The target is a four helix bundle protein from Flavobacteriaceae.

Target sequence: MKNIKYDIEHRLIQFSIDIIKLCQKTNKNFASEHLIKQIIRPSTSSALNYGEAQSAESTRDFQHKMKICLKELRETSVNLKIQKVIQNISDTLALERLIKENNELIAIFVSSIRTSKSKNNKV

Starting binder sequence: QRFRNPELYKRLLRLLKIALRNYPGYPDSLIGALIEVMPEVAPSPEEVIEDLEALIKDEDVPEEHKKVLRRFIRKIRKKQ

The two are predicted to dock like this:
Amino acid sequence: MKNIKYDIEHRLIQFSIDIIKLCQKTNKNFASEHLIKQIIRPSTSSALNYGEAQSAESTRDFQHKMKICLKELRETSVNLKIQKVIQNISDTLALERLIKENNELIAIFVSSIRTSKSKNNKV
Amino acid sequence: QRFRNPELYKRLLRLLKIALRNYPGYPDSLIGALIEVMPEVAPSPEEVIEDLEALIKDEDVPEEHKKVLRRFIRKIRKKQ
Repeated sequence: MKNIKYDIEHRLIQFSIDIIKLCQKTNKNFASEHLIKQIIRPSTSSALNYGEAQSAESTRDFQHKMKICLKELRETSVNLKIQKVIQNISDTLALERLIKENNELIAIFVSSIRTSKSKNNKV
Repeated sequence: QRFRNPELYKRLLRLLKIALRNYPGYPDSLIGALIEVMPEVAPSPEEVIEDLEALIKDEDVPEEHKKVLRRFIRKIRKKQ
């Protein structure tokens, strides 16, 4: 069973885990602790909100939950880019991989929301 | 460990429940990855064990996932 919905949920959960693991490897200073506290909620919430979107009762409810996921992913992306610029994370390969995965997930959600709007307009 | 975060723990437990109930199920590596981080943010290792034991009793959780849960309970107990 190759369901793109299942693949996305898996990727979001794994992304959340990888973010947590990355945060455990940062330099221990005031700026890095602040950024770590700010990234954990949106990165984990994207996976949780996507799961709820699968149970949406209407197209509008689905679109709302998908937009929340997109917002959370964008917040995560900004945080990772700041951590890159300030060189907060020694494992630069993991950081670059997560930035790339974050961008791919954002693109998927943008496309999914656009497709949902197109189907809603076709009465 | 030093990254105790009860709110994050509750989120991880919710994610674990989603992953365990999704039929035909996620791979054992994803389930294991979730469980490996839970003791580091949980209020205590005992709470993680209790929550995993409750999931083993859940009829909606596939037996293959229950085997993974039992393995990690043993790992957590050994570290105590």

All structures and binding outcomes described here come from computation, and none has been measured.

The first mutant changes L to K at position 15 and L to R at position 30, and is predicted to bind far more weakly than the starting design. L15, in the binder's first helix, lies against target A47 and L48, while L30, in the second helix, rests on target H10, I13 and Q14. No reliable complex emerges for the mutant. Either replacement could be responsible, since each brings a charge to a largely nonpolar contact.

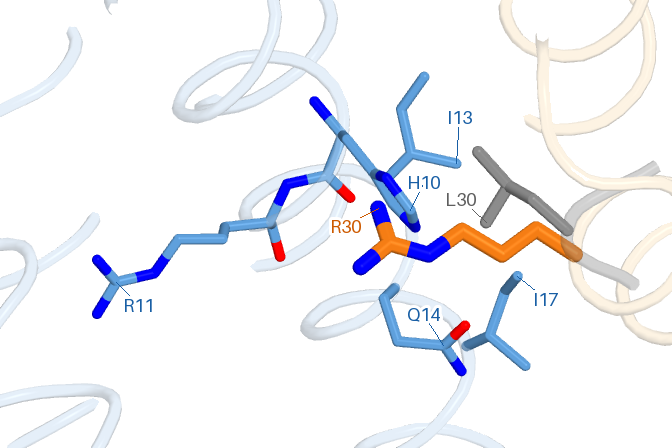
L to R at position 30, overlaid on the earlier pose near target H10, R11, I13, Q14 and I17, with the old side chain gray, the new one orange and target residues blue. These views use one predicted model apiece and draw its polar contacts as dashes; the description keeps to bonds found in a majority of the models.

With R to K at position 2 and L to N at position 15, predicted binding is again much weaker, and the binder's placement is uncertain. Binder R2 is a loop residue with no lasting target contact, so suspicion falls on position 15. A short, polar asparagine probably cannot cover target A47 and L48 as leucine does.

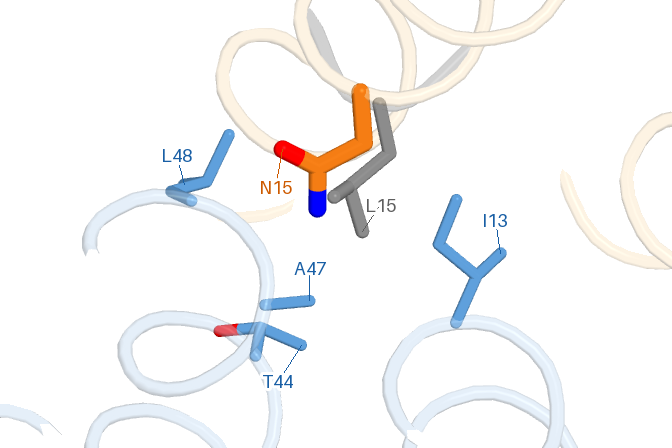
L to N at position 15, overlaid on the earlier pose near target I13, T44, A47 and L48.

A mutant with F to M at position 3 and L to Y at position 30 is predicted to bind far worse. It alters both the binder's loop contact with target I36 and its helical contact around target I13. Tyrosine may be too bulky for the leucine's place, although no dependable pose is available to show this.

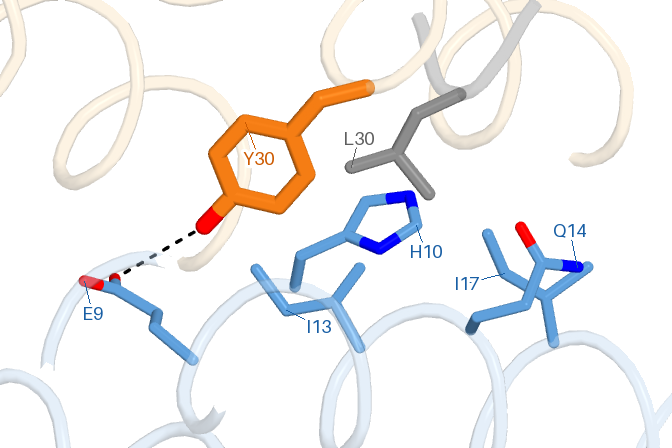
L to Y at position 30, with target E9, H10, I13, Q14 and I17.

Pairing N to K at position 22 with L to W at position 30 also makes predicted binding much weaker, with no convincing complex. Binder N22, in the loop between the helices, had formed a hydrogen bond with target E9. All the side chains tried at position 30 are larger than leucine, which suggests limited room there, though each came with a second replacement.

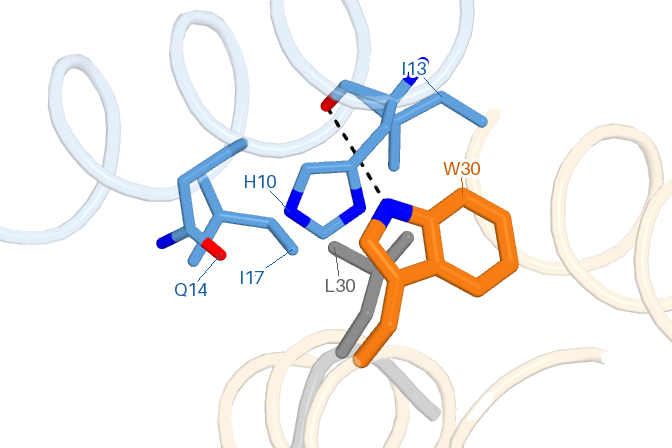
L to W at position 30, with target H10, I13, Q14 and I17.

The single replacement of P to K at position 24 is predicted to bind more tightly, and this mutant becomes the best design so far. Neither side chain at this loop position holds a steady contact with the target. Elsewhere, binder I18 comes to rest against target E9, and binder N22 loses its hydrogen bond to that residue. Removing a rigid proline may let the loop settle differently, but the contacts offer no direct explanation.

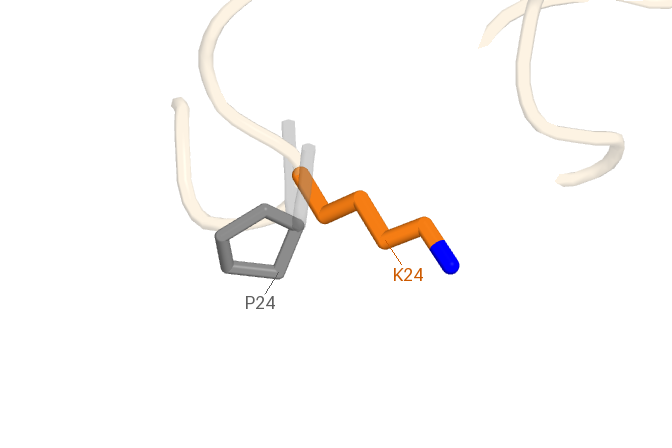
P to K at position 24, with no target residue near enough to be drawn.

Adding N to S at position 22 and Y to K at position 23 gives weaker predicted binding, so the pair is not kept. Binder N22 now only grazes target Y6, and the serine makes no steady contact. Position 23 stays clear of the target with either side chain. So small a change in contacts does not account for the loss.

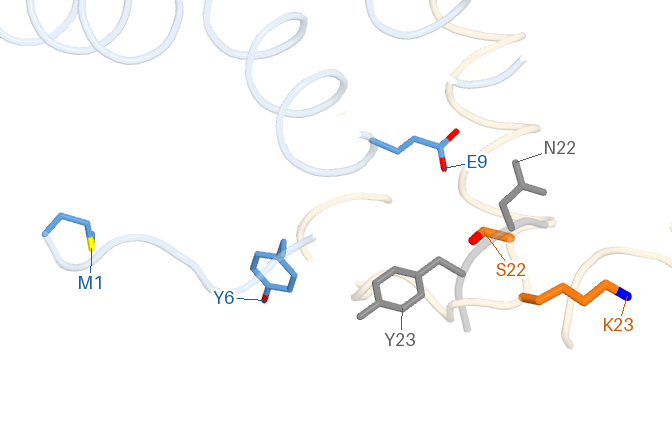
N to S at position 22 and Y to K at position 23, with target M1, Y6 and E9.

The mutant carrying F to Y at position 3 and R to Q at position 11 is predicted to bind far more weakly and cannot be placed with confidence. In the best design so far, binder F3 lies against target Q24. Binder R11 does more, stretching from the first helix across target R41, T44 and L48 and forming a hydrogen bond with S45. Glutamine is shorter and uncharged, so losing this arginine is the likelier cause.

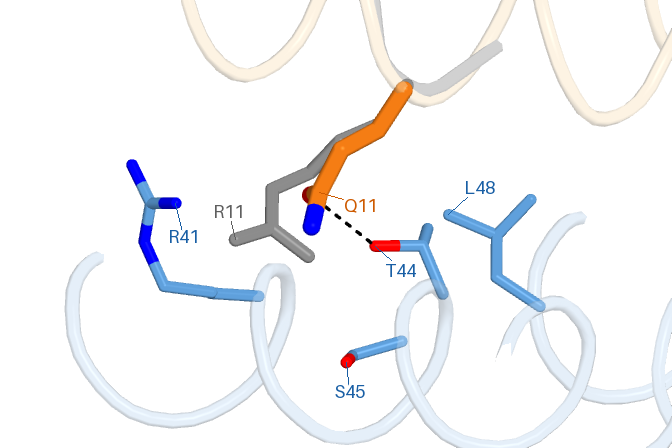
R to Q at position 11, with target R41, T44, S45 and L48.

Replacing Y to P at position 26 leaves predicted binding about the same, and the tyrosine stays. Binder Y26 lies against target E9 and H10, with hydrogen bonds to E9 and the backbone of H10. Proline keeps none of this, and binder P27 also leaves H10. However, binder N22 regains its hydrogen bond to E9 and binder Y23 moves against H10, so neighbouring loop residues appear to compensate.

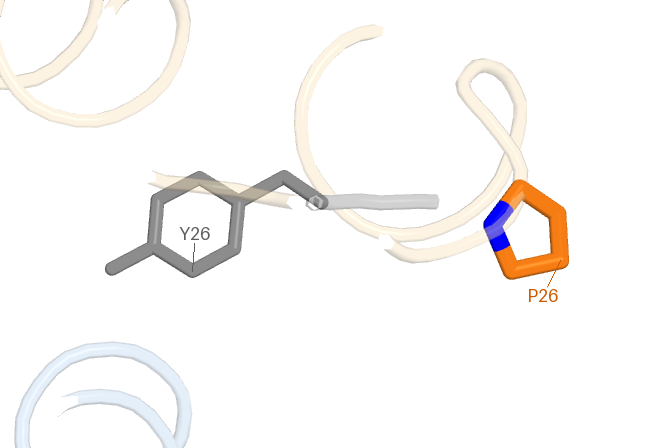
Y to P at position 26, with the old binder overlaid on the new pose and no target residue near enough to be drawn.

Predicted binding is far weaker with Q to E at position 1 and R to I at position 14, and no trustworthy pose is found. Binder Q1 only brushes target K28, whereas binder R14, in the first helix, lies on target L48 and forms a salt bridge with E52. Isoleucine cannot supply that charge pairing, which plausibly explains the loss.

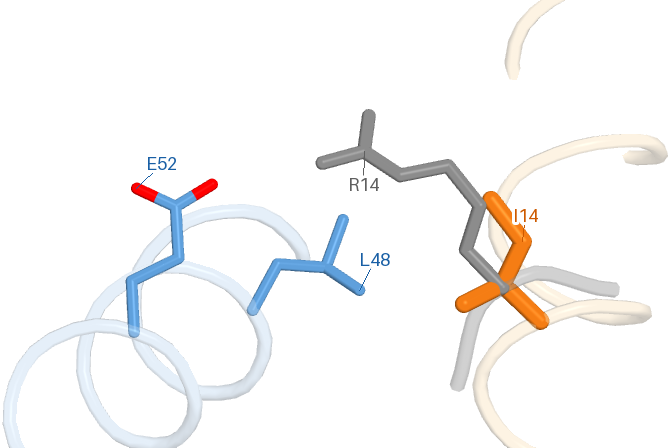
R to I at position 14, with target L48 and E52.

A mutant combining F to M at position 3 with Y to Q at position 26 is predicted to bind about as well as the best design so far, and is not adopted. Neither new side chain holds a target contact, and binder P27 again leaves target H10. Binder N22 and Y23 form hydrogen bonds with target E9, and Y23 with the backbone of H10, so the loop seems once more to adapt. Tolerance of methionine here also points to position 30 as the trouble in the earlier mutant that shared this replacement.

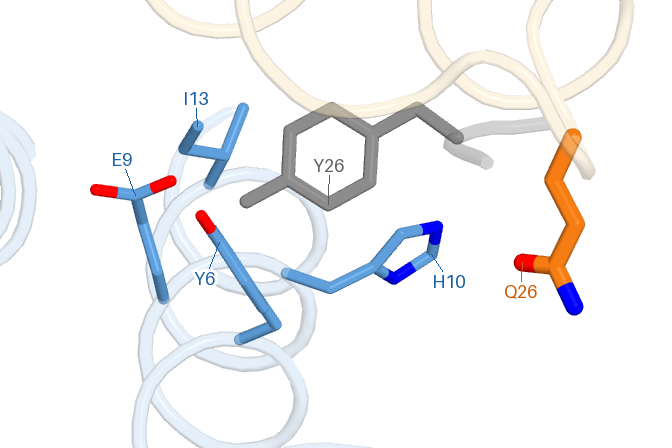
Y to Q at position 26, with target Y6, E9, H10 and I13.

The replacements L to Y at position 12 and I to M at position 18 give a binder predicted to bind much worse. Both lie in the first helix, where L12 meets target I20 and I18 meets target E9 and L48. Swapping these branched side chains for a ring and a flexible chain may spoil the fit, but the pose is too uncertain to tell which matters.

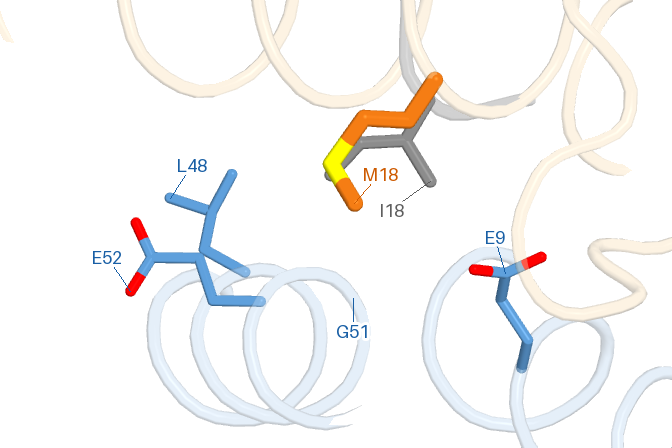
I to M at position 18, overlaid on the earlier pose near target E9, L48, G51 and E52.

With L to E at position 12 and E to K at position 36, the binder is predicted to bind far more weakly and has no well-defined position on the target. Binder E36, in the second helix, makes no regular target contact. The more probable cause is the glutamate at position 12, a poor substitute for leucine beside the nonpolar target I20.

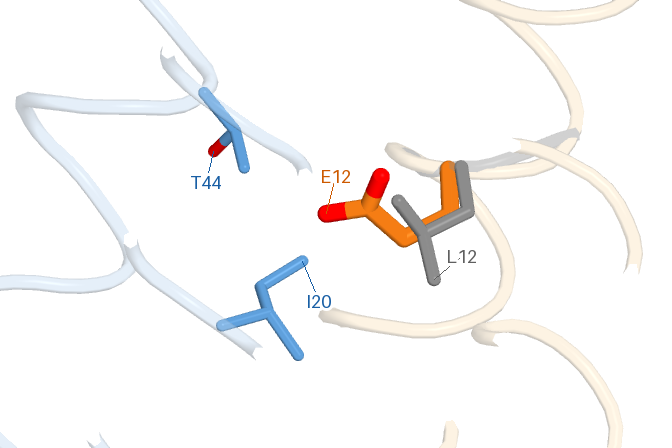
L to E at position 12, overlaid on the earlier pose near target I20 and T44.

On its own, G to K at position 25 makes predicted binding much weaker and leaves no credible complex. Binder G25 has no steady target contact, so lost contacts do not explain this. Glycine can adopt backbone angles that other residues resist, and the loop may need that freedom to turn.

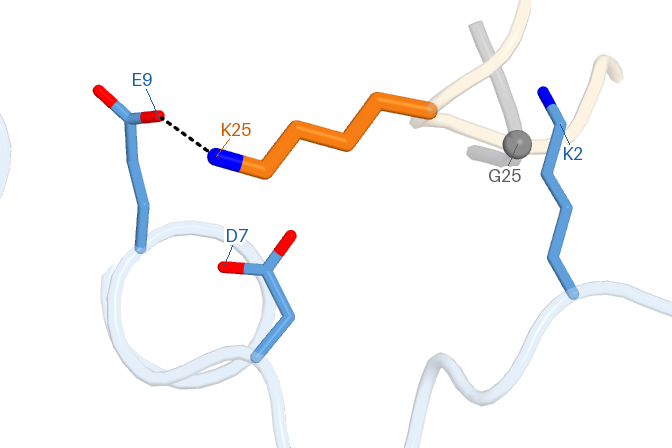
G to K at position 25, with target K2, D7 and E9.

Changing L to F at position 8 and L to Q at position 15 yields far worse predicted binding, again without a reliable pose. Binder L8, in the first helix, fits against target I20 and I40, where a phenyl ring may be too large. Glutamine, like lysine and asparagine before it, brings a polar group to target A47 and L48. Position 15 thus appears to need a hydrophobic residue, though it is never changed alone.

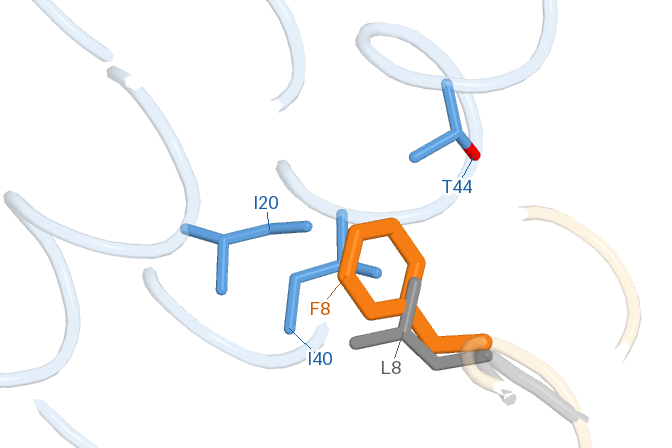
L to F at position 8, overlaid on the earlier pose near target I20, I40 and T44.

The mutant with Q to N at position 1 and L to M at position 12 is predicted to bind far more weakly, and its placement is unresolved. Both replacements are conservative, and binder Q1 scarcely reaches target K28. If position 12 is responsible, the results with tyrosine, glutamate and methionine suggest that leucine's particular shape matters, against target I20 or within the binder's own fold.

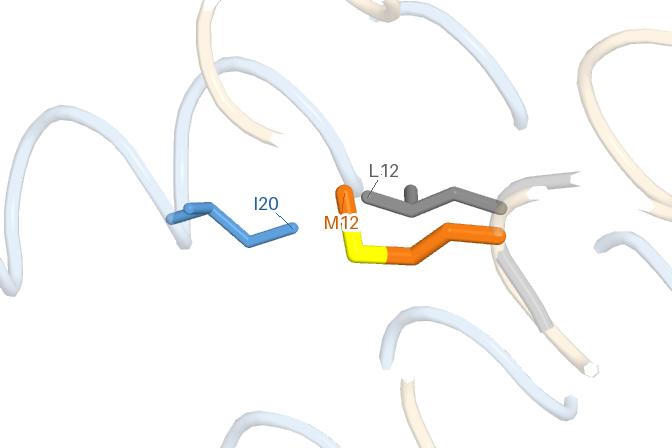
L to M at position 12, with target I20.

Predicted binding is stronger with A to E at position 33 and E to Q at position 40, and this becomes the best design so far. Both sit in the second helix. Binder A33 touched only target I17, while the glutamate keeps that contact and adds a hydrogen bond to target Q14 and a salt bridge with K21. These gains may offset its closeness to the like-charged target D18. Binder Q40 forms a hydrogen bond with target Q24, which E40 had only grazed in the preceding best design. The credit cannot be divided between the two.

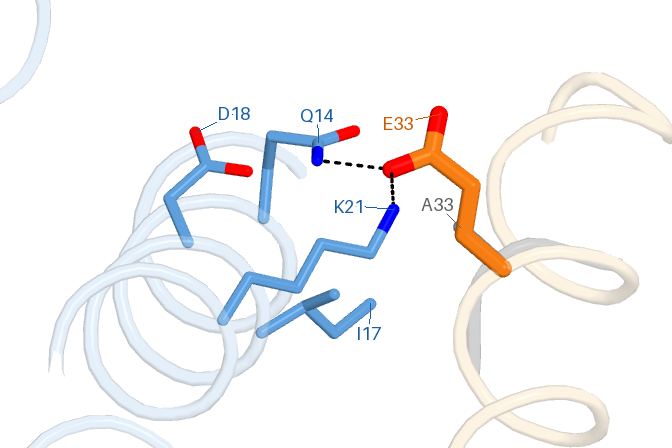
A to E at position 33, with target Q14, I17, D18 and K21.

A mutant with N to S at position 22 and P to A at position 39 is predicted to bind better, and both replacements are carried forward. Binder S22 just skims target E9, much as N22 skimmed Y6 and E9, and position 39 has no steady contact before or after. The gains appear elsewhere: binder K24 forms a salt bridge with target D7, binder Y26 adds a hydrogen bond to D7, and binder V37 settles against target I20. Removing proline from the second helix might ease its geometry, but neither replacement is tested alone.

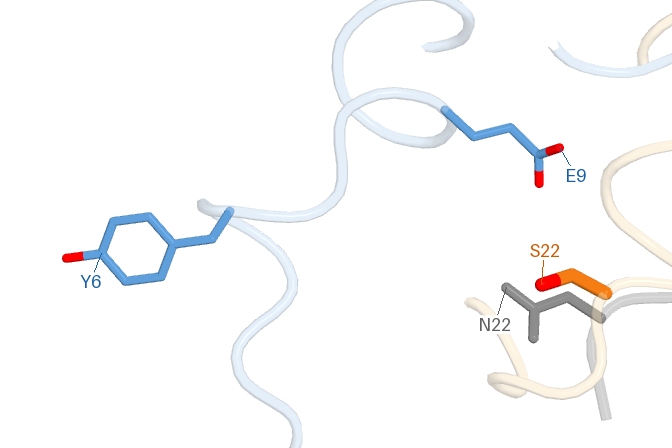
N to S at position 22, with target Y6 and E9.

By itself, Y to K at position 23 makes no appreciable difference to predicted binding, and the best design so far is unchanged. This agrees with the contacts, as neither side chain at this loop position steadily engages the target.

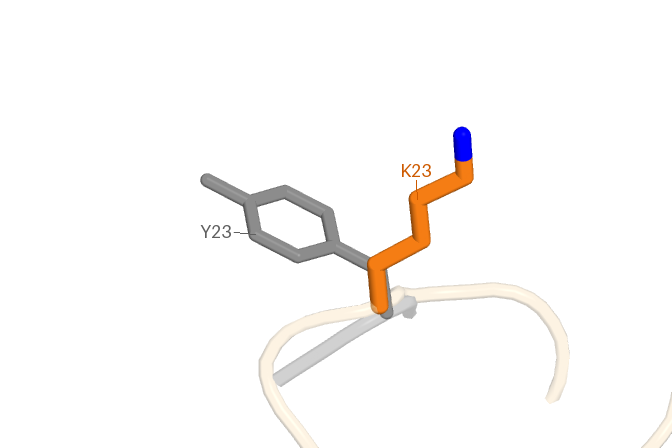
Y to K at position 23, with no target residue near enough to be drawn.

When Y to K at position 23 accompanies V to L at position 37, the mutant is predicted to bind more tightly, and both replacements are kept. Binder K23 still makes no steady contact and was neutral alone, so the gain probably comes from position 37 in the second helix. Valine there touches target I20 and K21, whereas the longer leucine lies across I17 and I20, a more fully hydrophobic surface. Positions 22 and 23 now hold the same pair that lowered predicted binding earlier, which suggests that their effect depends on the surrounding sequence.

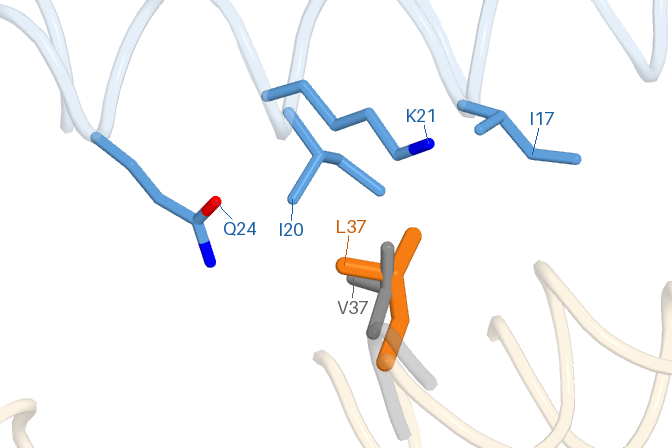
V to L at position 37, with target I17, I20, K21 and Q24.

This mutant is the best design overall, with a confidently modelled interface and far stronger predicted binding than the start. It carries S22, K23, K24, E33, L37, A39 and Q40.

Final binder sequence: QRFRNPELYKRLLRLLKIALRSKKGYPDSLIGELIELMAQVAPSPEEVIEDLEALIKDEDVPEEHKKVLRRFIRKIRKKQ

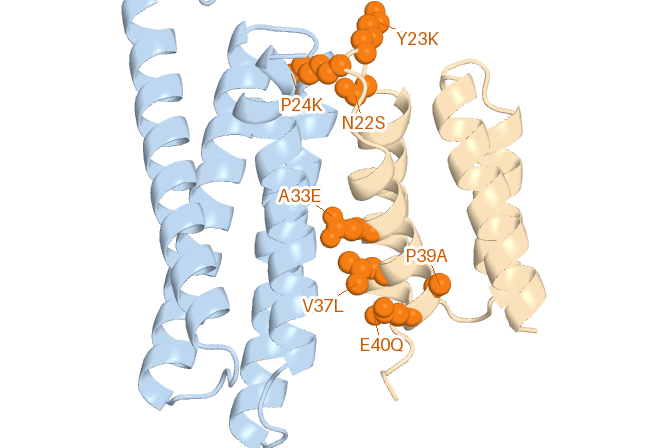
The final complex, with the target pale blue, the binder pale orange and the side chains that differ from the start as orange spheres.

Against this target, the predictions favor a hydrophobic centre built from branched aliphatic side chains. Binder L8 covers target I20 and I40, L15 covers A47 and L48, and I18 reaches E9, L48 and G51. From the second helix, binder L30, L34 and L37 cover the strip formed by target I13, I17 and I20. Leucine is also favored at position 12, although it makes no steady target contact in the final model.

Around this centre, the predictions favor long polar side chains matched to their partners. Binder R11 forms hydrogen bonds with target T44, S45 and the backbone of R41, and binder R14 pairs with target E52. Binder E33 meets target Q14 and K21, binder Q40 meets Q24, and binder K24 pairs with D7. The connecting loop tolerates substitution at positions 23 and 26, but appears to need its glycine at position 25.

The predictions argue against polar residues at position 15, larger ones at position 30, any of the substitutes tried at position 12, and the loss of either arginine at positions 11 and 14. Most of these cautions rest on paired replacements, so they are less certain for any single position.